The target is the ribonuclease P protein component from a Myxococcales bacterium.

Target sequence: MTETFPKAHRLRFRRQFLRVQRRGRRFDGQHMFLFVARDRAKGRRFGFTVSKKVGKAVTRNQVRRRLREVVRMHRSLFPMGFHYVIVARPKAAKTTFQLLKQDLLQIAQRVSS

Starting binder sequence: MTYKELTAELKADLKTSIMVKVDEDTSIAFAPEEVEDGKVYATAIELDKENVILGHGNVVLDKDGNITLLESFEPEEE

Predicted structure:
């Protein structure tokens, strides 16, 4: 397996204690959840990930494409200055595009409030 | 917090993400997705010292405090 996640090997460190900085920075929906952080460039960036439990690569890529399309069609609903990581739950593969869209847009509304 | 304690907290509340400092310049936020066979499946989000996202990936945390990286992704704008 080729890994590109920077410093991923640090997750294997034998540190005995971790400093907890904060809890609770996610927005949950029925088919996905969203993690939001400040973007250095004051623009908008998006990361899309699909749980490995969703299924085969073709299915995961389809879900990813559908989420990208929703964001592309409605990017103005996502406030500037943030980086968004959208995580699809397994059930996202078993629902319609319209329900995925509705779910993600409701989350975006909570982020902007 | 130990890695075992981190795993236990994520397992107990799948709606709560926990961000921990892993070195002077880097933090990892763990966002739990699911528990299966006593293991926590989560998204790990790497952040720099200014809390800007550097990347993210899928991880599994077990009851012994081991963290396994399954797949990683770089940020992109769509």
């Amino acid at each position: 397996m080729t890994e590109t996640f920077p410093k991923a090997h640090r997750l294997r460190f034998r540190r005995q204690f971790l400093r907890v900085q904060r809890r609770g920075r996610r927005f949950d929906g029925q088919h996905m959840f969203l993690f939001v952080a400040r973007d250095r460039a004051k623009g908008r960036r998006f990361g899309f990930t699909v749980s490995k439990k969703v299924g085969k690569a073709v299915t995961r890529n389809q879900v990813r494409r559908r989420l990208r399309e929703v964001v592309r069609m409605h990017r103005s609903l996502f406030p500037m200055g943030f980086h968004y990581v959208i995580v699809a739950r397994p059930k996202a593969a078993k629902t319609t595009f319209q329900l995925l869209k509705q779910d993600l847009l409701q989350i975006a509304q909570r982020v902007s409030s | 917090m130990t890695y075992k304690e981190l795993t236990a907290e994520l397992k107990a509340d799948l709606k709560t993400s926990i961000m921990v400092k892993v070195d002077e310049d880097t933090s990892i936020a763990f966002a739990p997705e699911e528990v299966e066979d006593g293991k926590v499946y989560a998204t790990a989000i790497e952040l720099d010292k200014e809390n800007v996202i550097l990347g993210h990936g899928n991880v599994v945390l077990d009851k012994d405090g081991n963290i396994t990286l399954l797949e990683s992704f770089e940020p992109e704008e769509e």

All structures and effects on binding described here are computed estimates that have not been tested by experiment.

## Candidate 1

Problem: What do E9D, E36A, V59L and E78A do to the starting binder, our first parent?

Solution: Predicted affinity holds steady, and the parent stays. The swaps remove salt bridges to target R23, K53 and R68, while A78 settles against target F46 and position 59 remains out of contact. These bridges seem dispensable here, unless new packing offsets their loss.

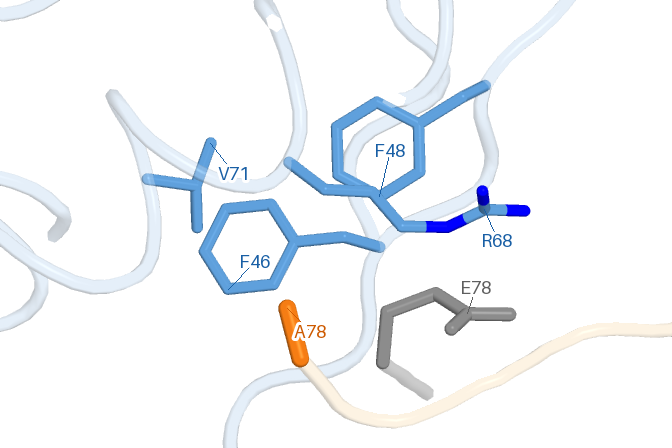
E78A near target F46, F48 and R68, with the old side chain gray, the new one orange and target residues blue. Only one of the repeated predictions is pictured each time, with dashes for its possible hydrogen bonds; the text goes by what most predictions agree on, which may be fewer bonds.

## Candidate 2

Problem: How does the binder take P32D, in its second strand?

Solution: The predicted effect is negative, and the swap is dropped. P32 hydrogen-bonds through its backbone to target R26, but the candidate has no reliable bound structure. Proline's ring may hold the backbone in a useful shape that aspartate cannot enforce.

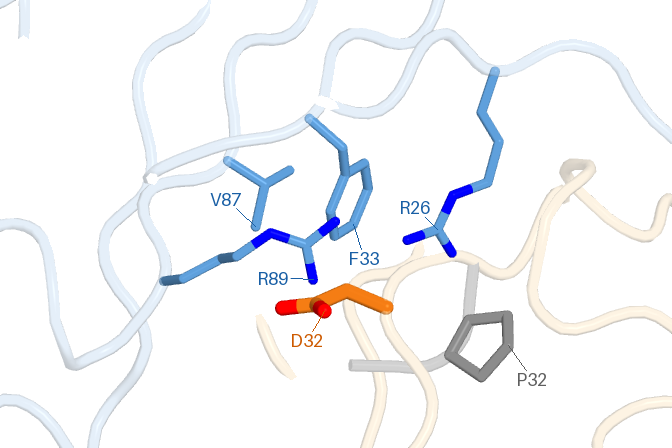
P32D overlaid on the parent's pose, near target R26, F33 and R89.

## Candidate 3

Problem: What follows from K15N in a loop and F30W in the second strand?

Solution: Predicted affinity rises, making this the parent. Position 15 only grazes target R26 and D28 either way, and W30 loses the packing F30 had with target L11. Nearby, binder T16 gains hydrogen bonds to target R23 and R26. Removing a positive charge beside arginines may help, though neither swap is tested alone.

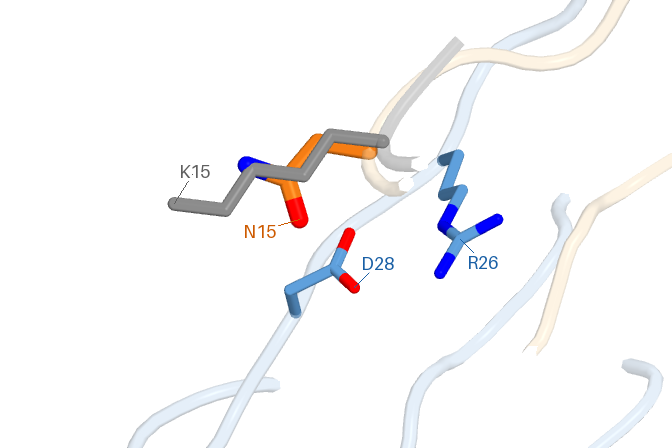
K15N beside target R26 and D28.

## Candidate 4

Problem: How do T26L, E46A, I53L and E71Q fare together?

Solution: Predicted affinity falls, so the parent is kept. L26 and A46 gain packing around target P6, and L53 trades target F35 for V85. However, neutral Q71 gives up the glutamate's salt bridges to target K52 and R60, and binder T16 loses its bond to target R23. The polar losses may outweigh the added packing.

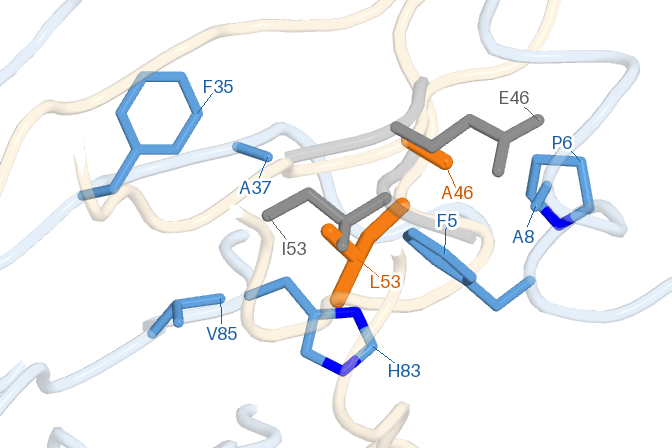
I53L and E46A with target F5, P6, F35, A37, H83 and V85.

## Candidate 5

Problem: What happens with M1Q and E50D in loops, plus V20P and V22A in the first strand?

Solution: The predicted effect is strongly negative, and no convincing complex forms. In the parent, that strand pairs with the target's backbone, with V20 against target L18, R19 and V20, and V22 against target L11. Proline lacks an amide hydrogen and distorts strands, making V20P a plausible culprit. The swaps at M1 and E50 may also disturb contacts with target V20 and R40.

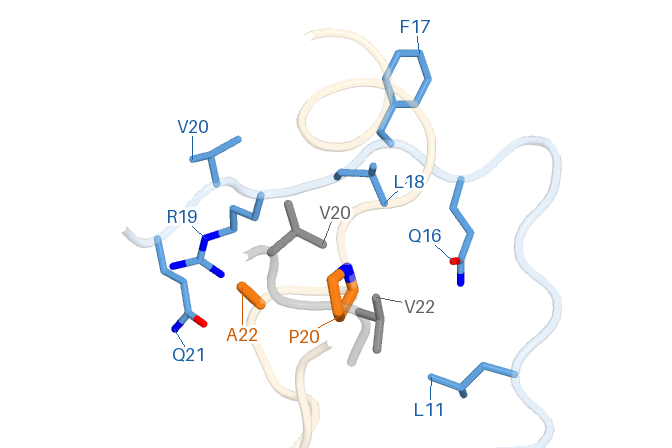
V20P and V22A overlaid on the parent's pose, near target L11, L18, R19 and V20.

## Candidate 6

Problem: What comes of the loop swaps T16I and E78Q?

Solution: Predicted affinity falls sharply. I16 keeps the backbone bond to target R26 but, lacking a hydroxyl, only packs against target R23. Q78 exchanges a salt bridge to target R75 for a backbone bond and packing on target F46, F48 and V71. Binder S17 also loses its backbone pairing with target G24, so the damage may extend beyond the swapped sites.

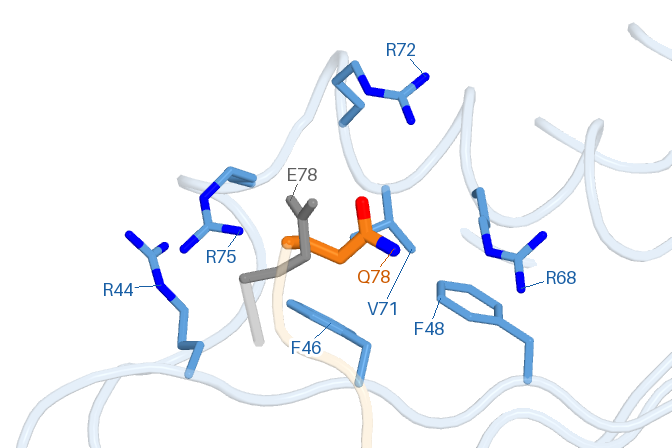
E78Q among target F46, F48, V71 and R75.

## Candidate 7

Problem: Where do Y3D, K21H, F73Q and E78Y, spread along the chain, take the design?

Solution: The predicted effect is heavily negative, with the binder's placement left uncertain. The parent's Y3 rests on target R14 and L18, and F73 on target T49 and R64. Both rings are removed, as is the charge that pairs with target R75, while K21H alters the strand paired with target R19. The blame cannot be divided.

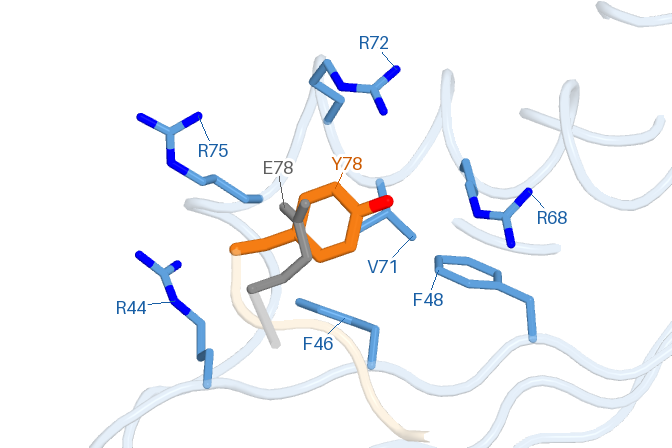
E78Y near target F46, F48, R68 and R75.

## Candidate 8

Problem: What is the result of combining S17A, M19Q, W30F and H56F?

Solution: The predicted effect is positive, and this becomes the parent. Q19 keeps the backbone pairing with target Q21 and R22, and its amide adds hydrogen bonds to both. A17 loses serine's side-chain bond but stays paired with target G24. F56 covers target G47, T49 and V85 as histidine did, perhaps suiting this largely nonpolar patch better. F30 has no lasting contact, and the credit belongs to the set.

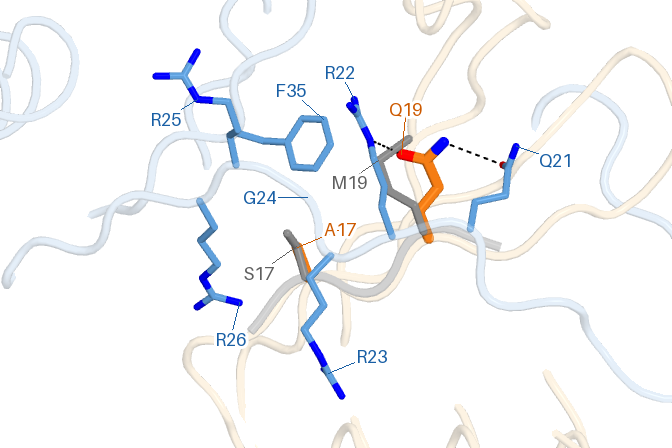
M19Q and S17A along target Q21, R22, G24 and F35.

## Candidate 9

Problem: How does the new parent respond to N15Q, T26R, P32D and E71N?

Solution: Predicted affinity drops steeply, and no dependable pose emerges. P32D was already unfavorable alone, and E71N removes the charge that pairs with target K52. Binder positions 15 and 26 had little or no contact, although an added arginine may be unwelcome near so basic a target.

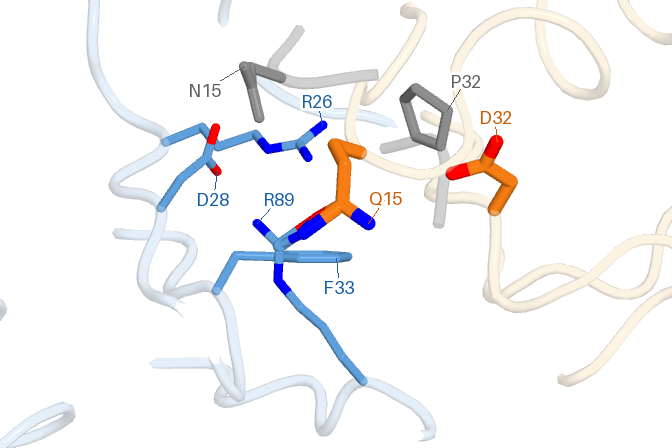
P32D and N15Q near target R26, D28, F33 and R89.

## Candidate 10

Problem: What if T16I and F73Y accompany the reversions Q19M and F56H?

Solution: The predicted effect is neutral, so the parent stands. I16 and M19 give up side-chain hydrogen bonds but keep their backbone bonds, and H56 loses target T49. The hydroxyl of Y73 reaches target R64, which may compensate. T16I is thus tolerable in some company and cannot simply be blamed for candidate 6.

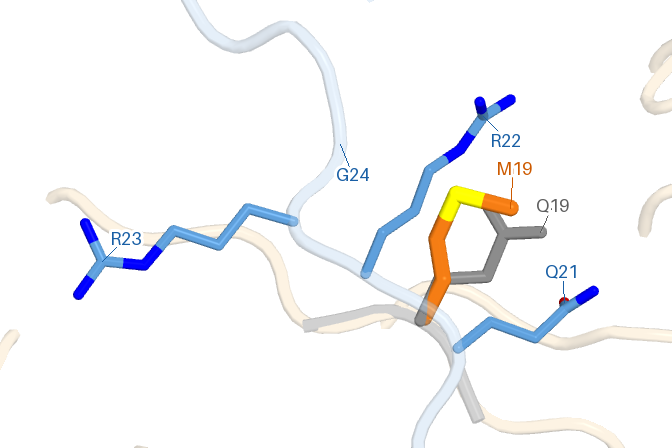
Q19M beside target Q21, R22 and G24.

## Candidate 11

Problem: What does the single loop swap N51V do?

Solution: Predicted affinity falls a long way, and the complex becomes uncertain. N51 only brushes target R22, A37 and R38, so contacts do not explain this. Asparagine can adopt turn conformations that branched valine resists, and may be shaping the binder's own loop.

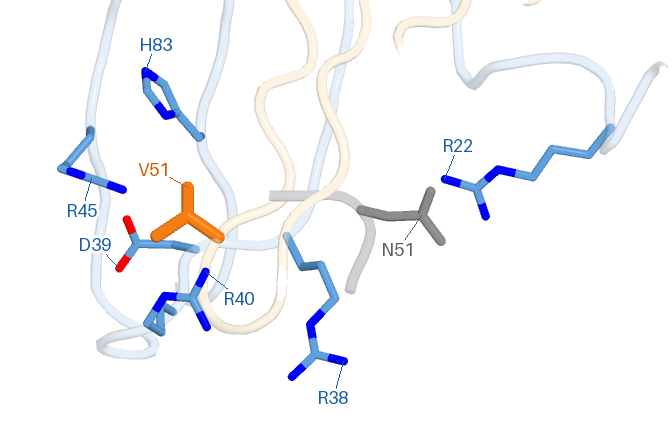
N51V overlaid on the parent's pose, near target R22, R38 and R40.

## Candidate 12

Problem: How do T2E near the binder's start and the strand swaps E33R, I67L and L69F play out?

Solution: The predicted effect is strongly negative. The binder shifts, with L67 moving from target F13 to L11 and F69 meeting target A8, H9 and R12. R33 still lies on target F33 and V87 but loses the hydrogen bond to target S51, and E2 loosens from target F17. The reversed charge or the added bulk could drive the shift.

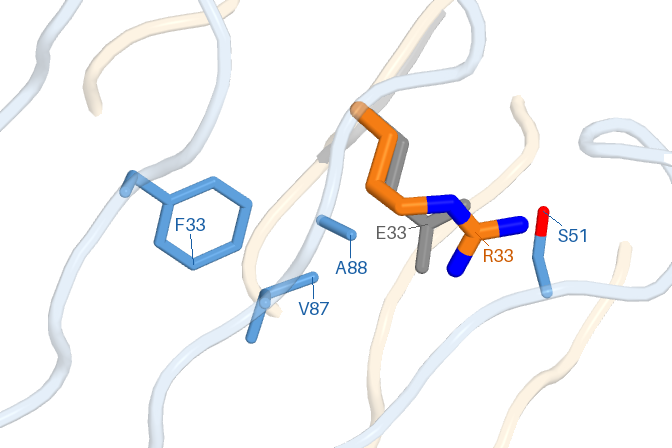
E33R with target F33, S51 and V87.

## Candidate 13

Problem: What about F73H alone, in the fifth strand?

Solution: Predicted affinity rises, and the swap is carried forward. Phenylalanine merely packed against target T49, whereas histidine hydrogen-bonds to it. A ring with polar nitrogens plausibly makes a better partner for threonine's hydroxyl.

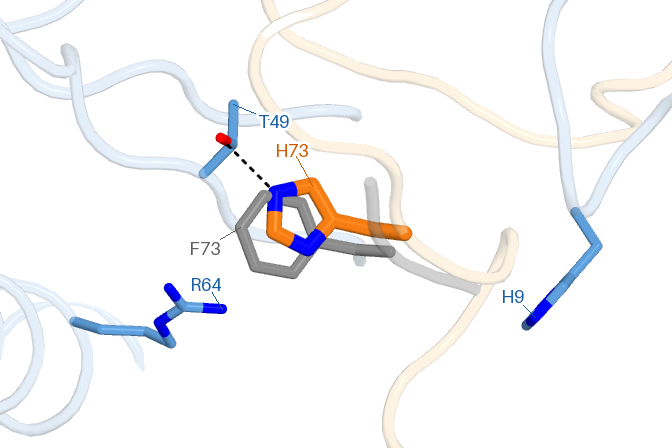
F73H near target T49 and R64.

## Candidate 14

Problem: What do I45E and L54V, in neighboring strands, bring?

Solution: A large fall in predicted affinity, with no trustworthy pose. I45 packs against target F35, where glutamate would put a charge on a hydrophobic ring. L54 has no stable target contact, so any cost of shortening it may lie within the binder's fold.

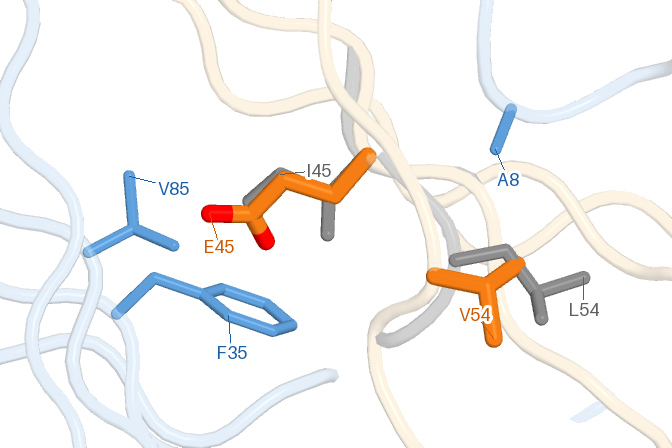
I45E and L54V overlaid on the parent's pose, near target F35 and V85.

## Candidate 15

Problem: How does K21W sit in the first strand?

Solution: The predicted effect is negative. W21 keeps the backbone pairing with target R19 and the packing on target Q21, and adds contacts with target L18 and R19. Yet binder M1 and Y3 lose their hold on target L18, and T16 its bond to target R23. The bulky ring may unsettle more than it contributes.

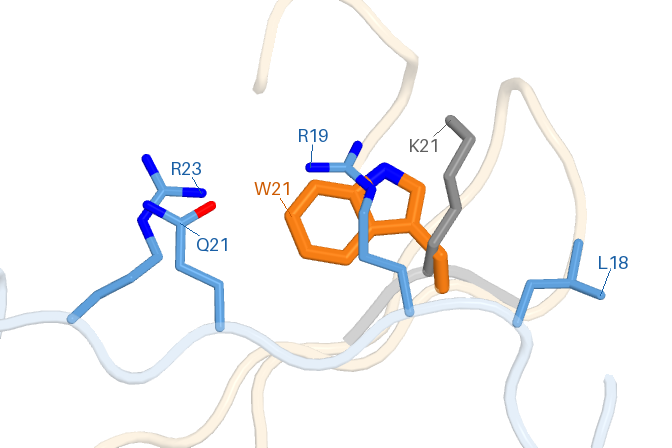
K21W beside target L18, R19 and Q21.

## Candidate 16

Problem: What is the effect of I18V, K21Q, V52E and P75L?

Solution: Predicted affinity is essentially unchanged, and the parent remains. V18 still touches target V20 and R23, Q21 hydrogen-bonds to target Q21, and L75 trades a backbone bond to target H83 for packing. E52 forms a salt bridge with target R40 but sits near the like charge of target D39, so gains and costs may cancel.

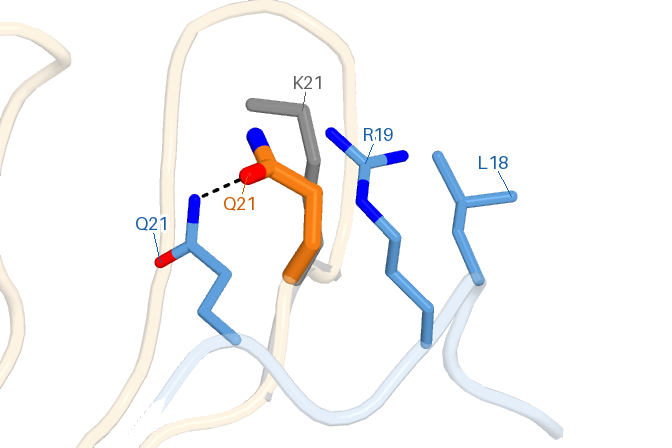
K21Q with target L18, R19 and Q21.

## Candidate 17

Problem: What does one more carbon do in the loop swap V52I?

Solution: The predicted effect is negligible, so valine stays. I52 adds target D39 to the existing packing on target R38 and R40. Binder H73 loses its hydrogen bond to target T49 with no net penalty, a caution against crediting that bond with all of the earlier gain.

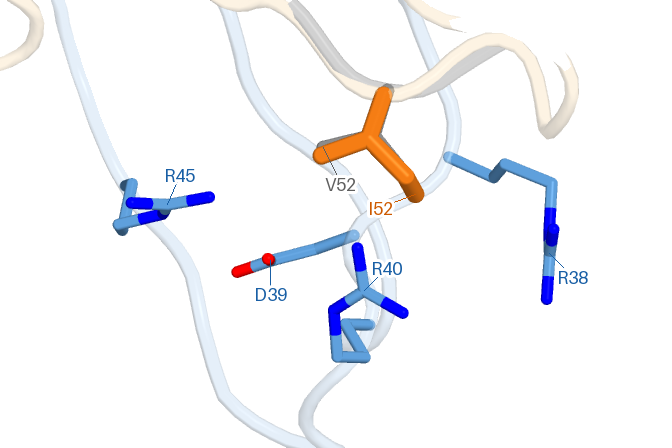
V52I against target R38, D39 and R40.

## Candidate 18

Problem: How do the strand swaps V20T, P32D, E33P and I45Y turn out?

Solution: Predicted affinity plunges, and the binder has no clear placement. Besides repeating P32D, the candidate adds hydroxyls where V20 meets target L18 and V20 and where I45 meets target F35. Proline also replaces E33, which lay on target F33 and V87. Any of these could contribute.

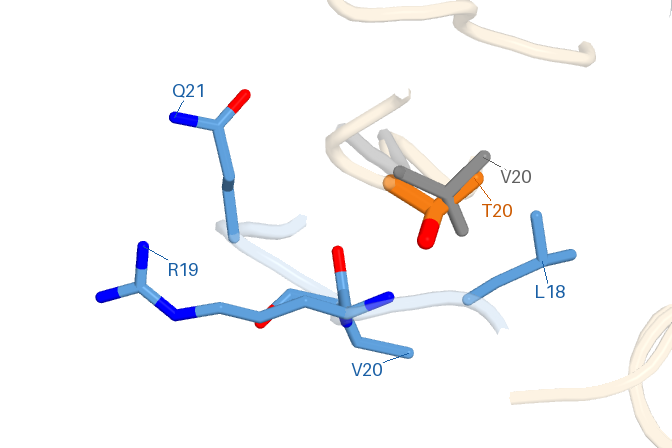
V20T overlaid on the parent's pose, near target L18 and V20.

## Candidate 19

Problem: What happens when binder position 32 takes a neutral amide, in P32Q?

Solution: The predicted effect is strongly negative. Q32 keeps the backbone bond to target R26, but binder T16 loses its bonds to target R23 and R26, and A17 its packing on target G24. Since both aspartate and glutamine fare poorly, proline's rigidity probably matters more than the replacement's charge.

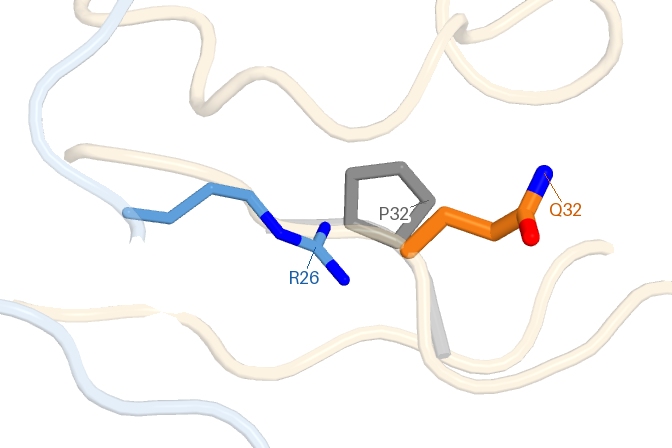
P32Q beside target R26.

## What the target wants

The best design is candidate 13. It carries K15N, S17A, M19Q, H56F and F73H, with a confidently modeled interface and predicted affinity far above the starting binder's.

Final binder sequence: MTYKELTAELKADLNTAIQVKVDEDTSIAFAPEEVEDGKVYATAIELDKENVILGFGNVVLDKDGNITLLESHEPEEE

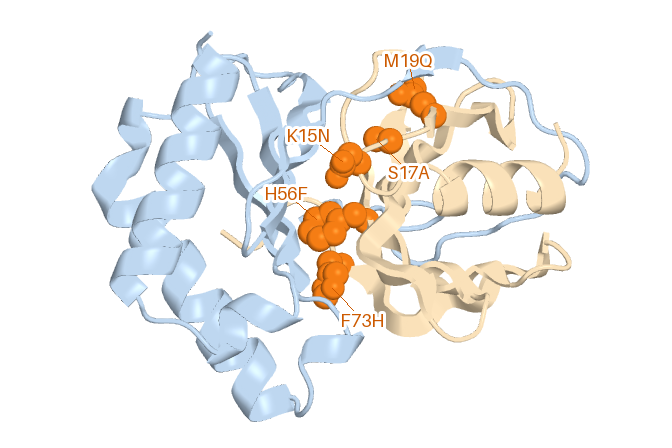
The final complex, with the target pale blue, the binder pale orange and side chains that differ from the start as orange spheres.

The predictions favor a binder whose residues 17 to 21 pair with the backbone of target R19 to G24. Hydrophobic side chains suit binder 20, against target L18 and V20, and binder 45, against target F35, though both were varied only alongside other swaps. A ring at binder 56 covers target G47, T49 and V85, and histidine is preferred to phenylalanine at binder 73, beside target T49. Acids at binder 48, 50 and 71 complement target R40 and K52, although not every salt bridge proves necessary.

The predictions also favor keeping binder P32 and N51, probably for backbone shape. They argue against tryptophan at binder 21 and, less directly, against proline in the pairing strand or a charge facing target F35. Extra packing offers little predicted benefit when it disturbs the contacts around it.